The target was a DUF4286 domain-containing protein from Bacteroidales, with this sequence: MLIHNATFMVDSQRGAEFLEWFAPLARKAGPEGKSRLSVMRQAGGETAGEPQALCVAFQGEFESMEDVAAWTSKRLRPLVAAFERRFAPDAMVFTSVFETIF

The starting design was a 65-residue minibinder: SRIAELARQMARQVLSTVREARAAGFRVDPESFRYPGDELEVPADFLEQHPEEVERMLEAVMRSH

The two are predicted to dock like this:
């Protein structure tokens, strides 16, 4: 089993705007019944109380790297492009693929 | 600066994500970072060994925008 993780990071002052815009788009783009959208808790020892950025994890489950590549090309890349157009320059996306060992 | 703070937070978040996934029993492939007009691949082992270098790389990419 493979998990594709995409973490969207946006200035916290625009976090509510981002979530309102992004959540319905992510719901449509994600593999049906195999995707998750989560607000990530602050990583590490950031300043107490007010994080500088909102981090949101958009994750999907896939059977193979071929399925990941197809979904990424057809669904994710257009979504990332739209995000970048709307929220740049105070925004970034990172992606990774997790492979189950057990 | 604002850009430096965002780069630091992103680098910390990515490192935490890699570590948590590995602790949960996943193998993690290289990270891909996207910033408008750019895409950067960083091996997960490099990120774990040199997180401050990754932070500097992210800041440089963001400032070139």
């Amino acid at each position: 089993m493979l998990i594709h993780n995409a973490t969207f990071m946006v200035d916290s002052q625009r976090g509510a705007e981002f979530l309102e815009w992004f959540a319905p788009l992510a719901r449509k783009a994600g593999p049906e019944g195999k995707s998750r959208l989560s607000v990530m808790r602050q990583a590490g020892g950031e300043t107490a109380g007010e994080p500088q950025a909102l981090c949101v994890a958009f994750q999907g489950e896939f059977e193979s790297m071929e399925d990941v590549a197809a979904w990424t090309s057809k669904r994710l890349r257009p979504l990332v492009a739209a995000f970048e157009r709307r929220f740049a320059p105070d925004a970034m996306v990172f992606t990774s693929v997790f492979e189950t060992i057990f | 600066s604002r850009i430096a703070e965002l780069a630091r937070q992103m680098a910390r978040q990515v490192l935490s994500t890699v570590r948590e996934a590995r602790a949960a029993g996943f193998r993690v492939d290289p990270e891909s970072f996207r910033y408008p007009g750019d895409e950067l691949e960083v091996p997960a082992d490099f990120l774990e060994q040199h997180p401050e270098e990754v932070e500097r790389m992210l800041e440089a990419v963001m400032r070139s925008h």

The site lay mostly on the target's β-strands. The binder's first helix rested across target Met9, Met92, Phe94 and Phe98, while a loop and a short strand made backbone hydrogen bonds along the target from Val93 to Ile101. Just beyond that strand, the binder reached target Glu84, Ala88 and Pro89.

All the structures and outcomes here came from computational prediction, not from experiments. Each step made one replacement in the incumbent, the best design up to that point, and was judged against it.

## Step 1: R27A

Binder Arg27, in the loop after the first helix, lay against target Ile101 and shared a backbone hydrogen bond with target Glu99. Shortening it to alanine was predicted to diminish binding, and the starting design stayed. The variant could not be placed reliably on the target. Since alanine can make the same backbone bond, the long side chain probably contributed something of its own.

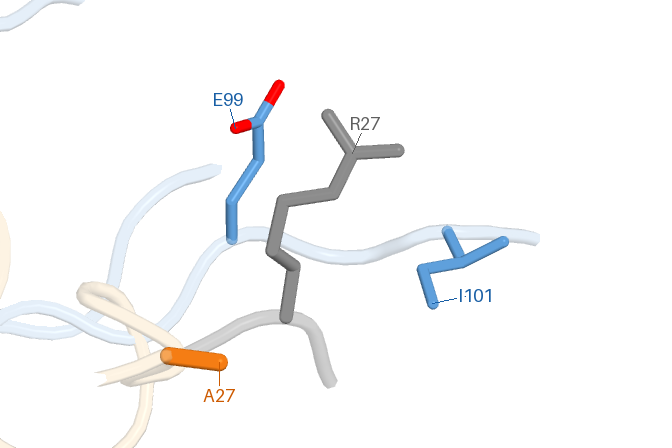
R27A, overlaid on the earlier design's pose near target Glu99 and Ile101, with the old side chain gray, the new one orange and target residues blue. These views use one predicted model apiece and draw its polar contacts as dashes; the text goes by what most predictions agree on, which may be fewer bonds.

## Step 2: P36M

Pro36, in the loop following the binder's strand, touched target Glu84 and Ala88. Methionine here was strongly favored by the calculation, and the variant became the incumbent. Met36 settled against target Pro89, while binder Leu58 lost touch with target Met92. A flexible, nonpolar side chain may have fitted this target loop better, and removing proline's ring may also have freed the backbone.

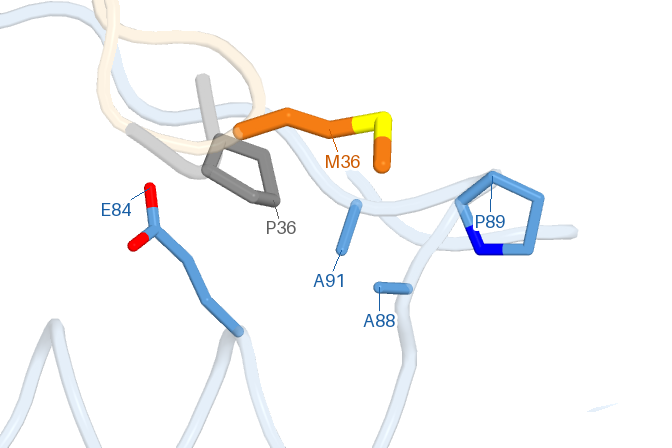
P36M, with target Glu84, Ala88, Pro89 and Ala91.

## Step 3: M36Y

That same Met36, resting on target Pro89, was next exchanged for tyrosine. The variant underperformed in silico by a wide margin, so methionine was kept. Tyrosine reached both Ala88 and Pro89 of the target, and binder Leu58 regained target Met92, but binder Glu31 lost its hydrogen bond to target Ser96. Perhaps the stiff ring could be accommodated only by disturbing the binder's strand.

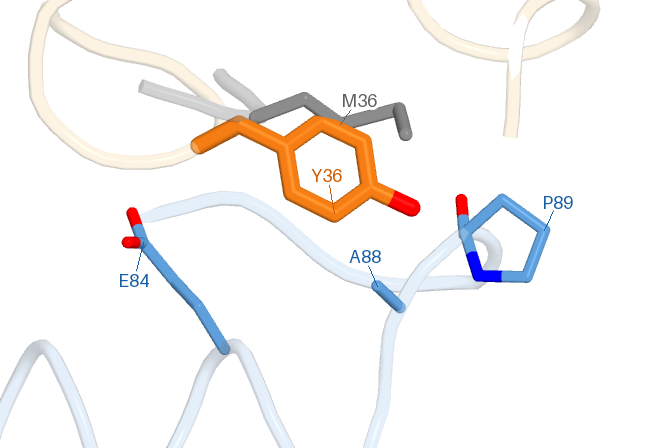
M36Y, beside target Glu84, Ala88 and Pro89.

## Step 4: F26H

Back in the binder's first loop, Phe26 lay among target Ile3, Phe98, Glu99 and Thr100. Replacement with histidine was predicted to be neutral and was not carried forward. His26 still touched target Phe98 and Thr100, and it added a hydrogen bond to the latter. That bond plausibly made up for the reduced packing of a smaller, more polar ring.

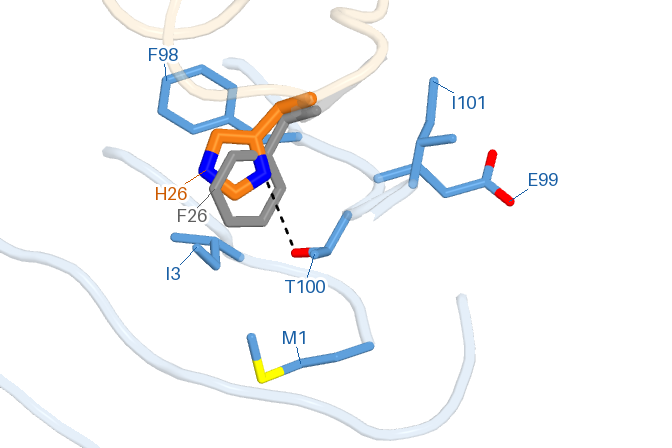
F26H, among target Met1, Ile3, Phe98, Glu99, Thr100 and Ile101.

## Step 5: L6Q

Leu6, on the binder's first helix, only grazed target Gln52, Ala53, Asp90 and Met92. Glutamine in its place was predicted to be highly deleterious, and leucine stayed. No dependable bound structure emerged. One possibility is that leucine helped hold the helix against the rest of the binder and the target, in a sheltered spot where an amide would lack hydrogen-bonding partners.

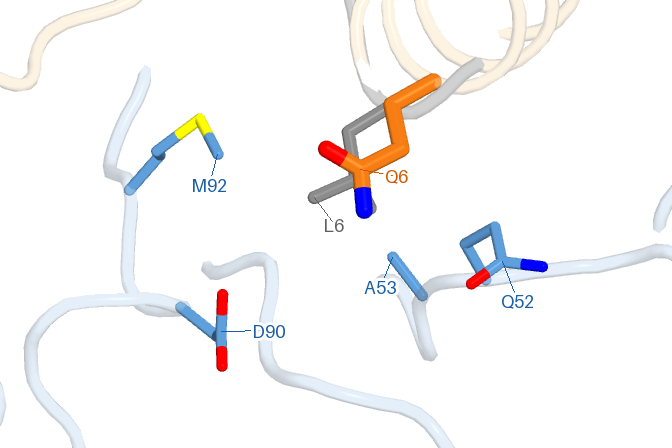
L6Q, superimposed on the earlier design's pose, with target Gln52, Ala53, Asp90 and Met92.

## Step 6: V14A

Farther along that helix, binder Val14 pressed against target Phe94. Trimming it to alanine was predicted to boost binding greatly, and the replacement joined P36M in the incumbent. Ala14 still met target Phe94, which now also touched binder Gln13, and binder Gln9 reached target Met9. The smaller side chain probably let the helix seat more closely. Alanine's greater liking for helices may have helped too.

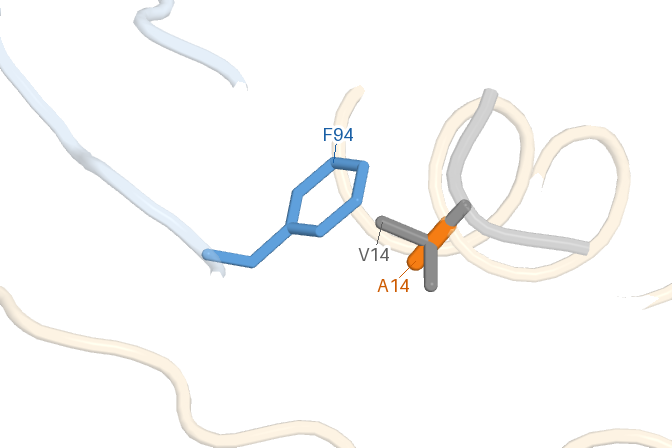
V14A, next to target Phe94.

## Step 7: F33S

Phe33 approached the same target Phe94 from the binder's strand. Serine here was strongly disfavored by the calculation, leaving the incumbent in place. Ser33 still touched target Phe94, but the surrounding contacts shifted. Among other changes, binder Tyr35 gained that ring, binder Gln13 lost it, and binder Glu31 gave up its hydrogen bond to target Ser96. A small hydroxyl-bearing side chain was presumably a poor substitute for a broad aromatic surface.

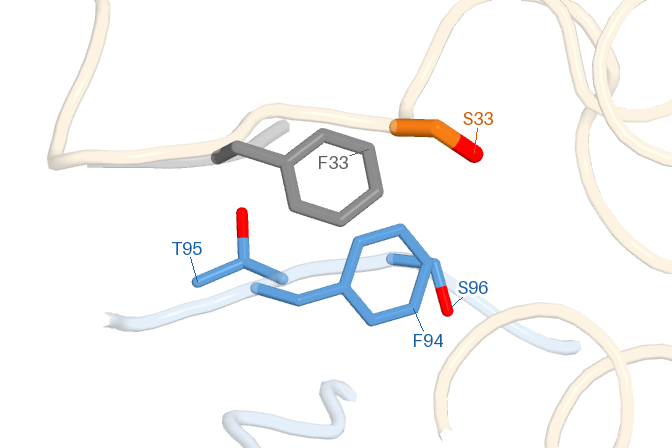
F33S, with the old binder overlaid on the new pose, near target Phe94, Thr95 and Ser96.

## Step 8: R34S

The next residue of the binder's strand, Arg34, leaned on target Val80, formed a salt bridge with target Glu84 and paired its backbone with target Val93. Changing it to serine made little difference in silico, and arginine was retained. Ser34 kept the backbone bond and hydrogen-bonded to target Glu84, as did the backbone of binder Gly37. Farther away, binder Arg8 gained a salt bridge to target Glu50, while contacts with target Gln52 were lost. The gains and losses may have balanced, with the backbone pairing mattering more than the charge.

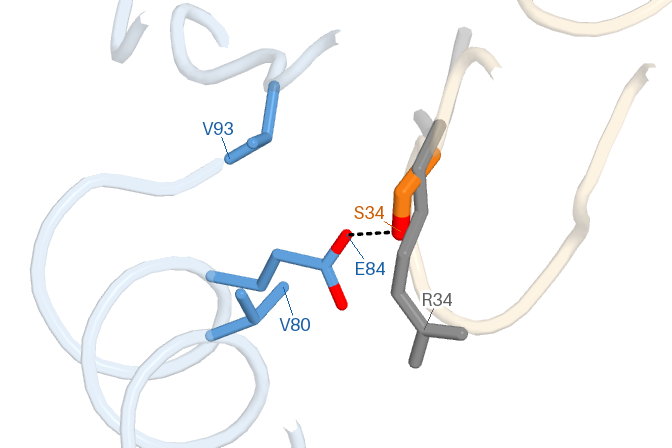
R34S, with target Val80, Glu84 and Val93.

## Step 9: F33L

Binder Phe33, the strand residue lying against target Phe94, was now replaced with leucine. This was predicted to diminish binding sharply, so phenylalanine remained. The calculation gave no trustworthy arrangement of the complex. Taken with the serine result, this suggested that hydrophobicity alone was insufficient, and that the position needed the ring's size or flat shape.

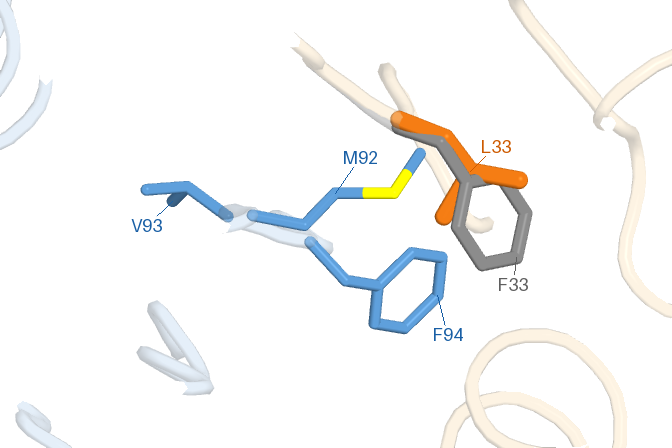
F33L, beside target Met92, Val93 and Phe94.

## Step 10: S32T

Ser32, also in the binder's strand, shared a backbone hydrogen bond with target Thr95. Threonine, larger by one methyl group, underperformed severely in silico and was dropped. Thr32 merely brushed target Thr95, and the backbone bond was gone. Binder Asp29 also parted from target Val97, and binder Arg34 from target Val80. Threonine usually suits strands, but here its branch may have crowded the pairing between the chains.

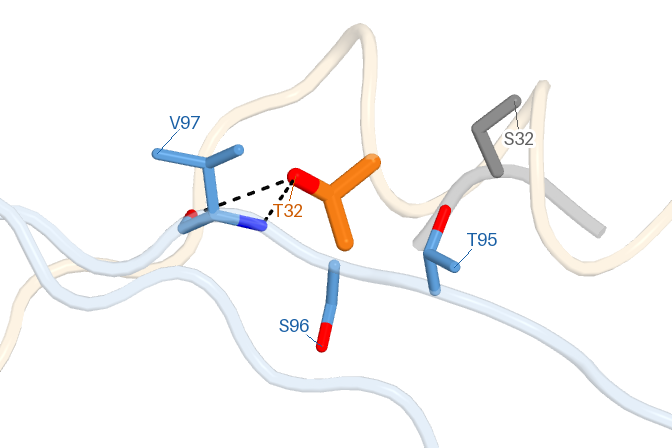
S32T, with the old binder superimposed on the new pose, near target Thr95, Ser96 and Val97.

## Step 11: G37Q

Gly37, in the loop beyond the binder's strand, made only glancing contact with target Glu84. Glutamine was heavily disfavored by the calculation, and the incumbent stood. The variant's placement was too uncertain for its contacts to explain why. Glycine fits tight spaces and allows backbone angles that other residues resist, and either property could have mattered.

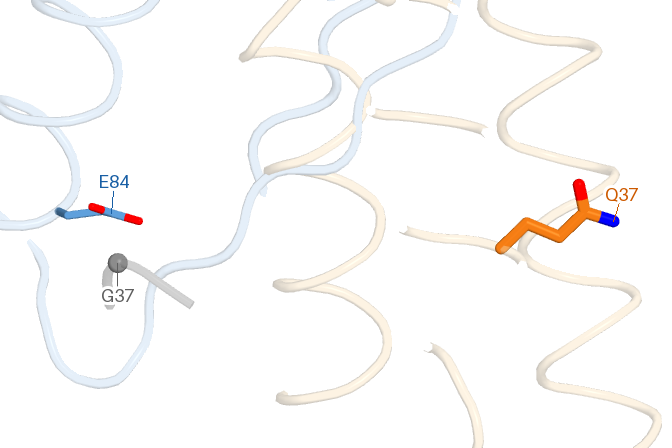
G37Q, overlaid on the earlier design's pose, with target Glu84.

## Step 12: A21L

Late in the binder's first helix, Ala21 sat against target Phe98. Enlarging it to leucine was predicted to be strongly deleterious, so alanine was kept. Leu21 still touched that ring, but binder Thr17 no longer did, and binder Gly25 lost its backbone bond to target Ile101. New contacts appeared at the other end of the site, with target Asp90 and Met92. The extra bulk probably wedged this end of the helix away from the target.

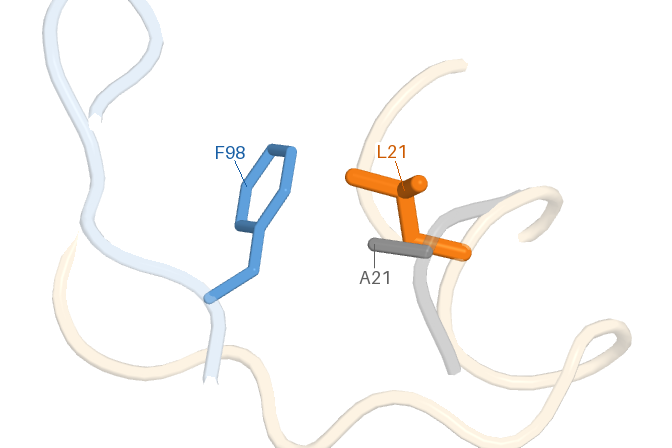
A21L, next to target Phe98.

## Step 13: P30A

Pro30, at the start of the binder's strand, only skimmed target Thr95 and Ser96. Alanine was predicted to be beneficial, and it entered the incumbent alongside P36M and V14A. Ala30 touched those residues just as lightly. The backbone of binder Gly37 gained a hydrogen bond to target Glu84, yet binder Gly25 and Asp29 lost their backbone bonds to the target, and binder Glu5 left target Gln52. These contacts did not readily explain the gain, though removing proline may have relaxed the strand.

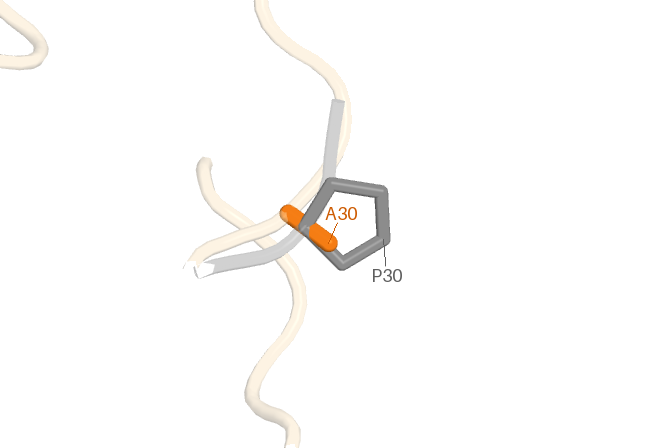
P30A, with no target residue near enough to be drawn.

## Step 14: V28L

Val28, in the loop leading into the binder's strand, rested on target Phe98. The leucine variant fell far short of the incumbent in silico and was set aside. It yielded no reliable model of the complex. Leucine is longer and branches farther from the backbone, so it may have overfilled a space that suited valine.

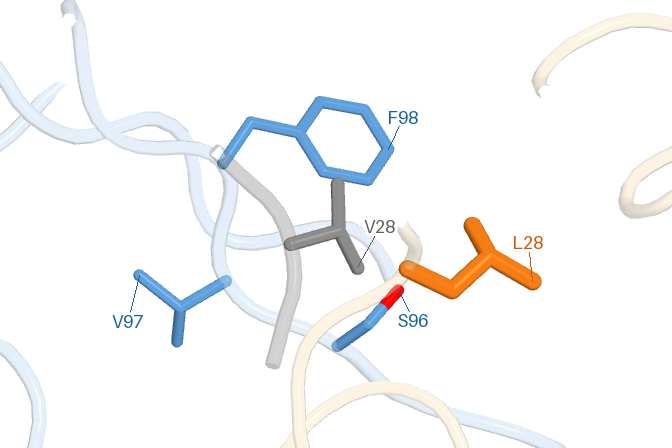
V28L, superimposed on the earlier design's pose, with target Ser96, Val97 and Phe98.

## Step 15: R34M

Arg34 of the binder's strand still touched target Val80, paired its charge with target Glu84 and bonded to the backbone of target Val93. Methionine was predicted to be neutral, and the incumbent was unchanged. Met34 preserved the backbone bond and lay against target Val80 and Thr95. The salt bridge disappeared, as did the bond from binder Gly37 to target Glu84. As with serine, the charge seemed dispensable when the backbone stayed paired and other contacts were available.

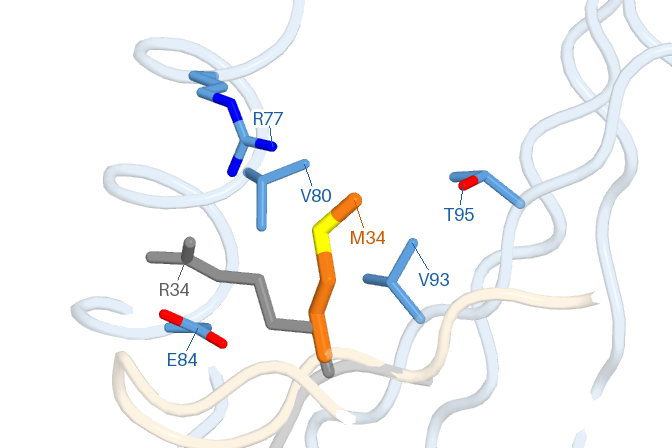
R34M, among target Arg77, Val80, Glu84, Val93 and Thr95.

## Step 16: S16E

Ser16, on the binder's first helix, had no consistent contact with the target. Glutamate was neither favored nor disfavored by the calculation, and serine stayed. Glu16 found no lasting partner either, which probably explains why the added charge mattered so little.

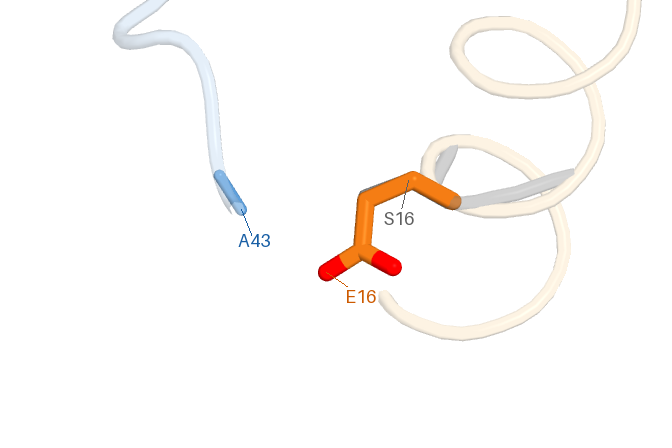
S16E, with target Ala43.

## What the predictions favored

The best design overall carried P36M, V14A and P30A. It far outperformed the starting design in silico, and its interface was predicted with confidence.

Its sequence was: SRIAELARQMARQALSTVREARAAGFRVDAESFRYMGDELEVPADFLEQHPEEVERMLEAVMRSH

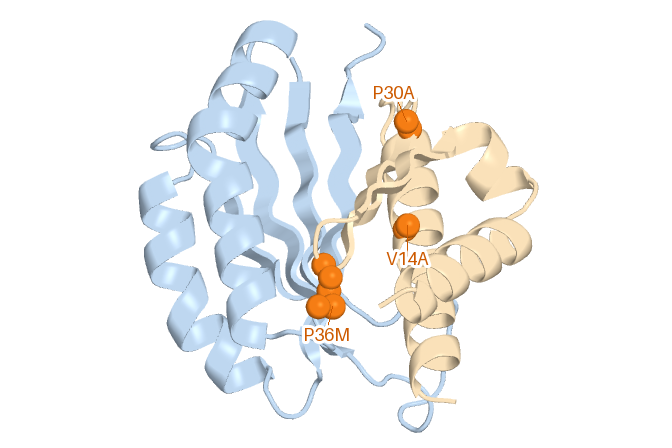
The whole final complex, with the target pale blue, the binder pale orange and the side chains that differ from the start shown as orange spheres.

The modelled interface centered on two target rings, Phe94 and Phe98. Against target Phe94, the predictions favored a small alanine at binder position 14 and a full phenylalanine at 33, where neither serine nor leucine would serve. Against target Phe98, they favored compact nonpolar side chains, alanine at binder position 21 and valine at 28, over leucine at either. Binder position 26 accepted either phenylalanine or histidine.

The other main element was backbone pairing along the target's strand. The predictions preferred serine to threonine at binder position 32, alanine to proline at 30, and arginine to alanine at 27, while position 34 tolerated charged, polar and nonpolar side chains. Near target Ala88 and Pro89, they favored flexible methionine at binder position 36 over proline or tyrosine.

Light contact did not make a position safe to change: binder Ser16 could become glutamate, but glutamine was strongly disfavored in place of binder Leu6 or Gly37. Above all, the predictions favored keeping the aromatic partner for target Phe94 and avoiding added bulk where the binder's helix, loops and strand ran close to the target.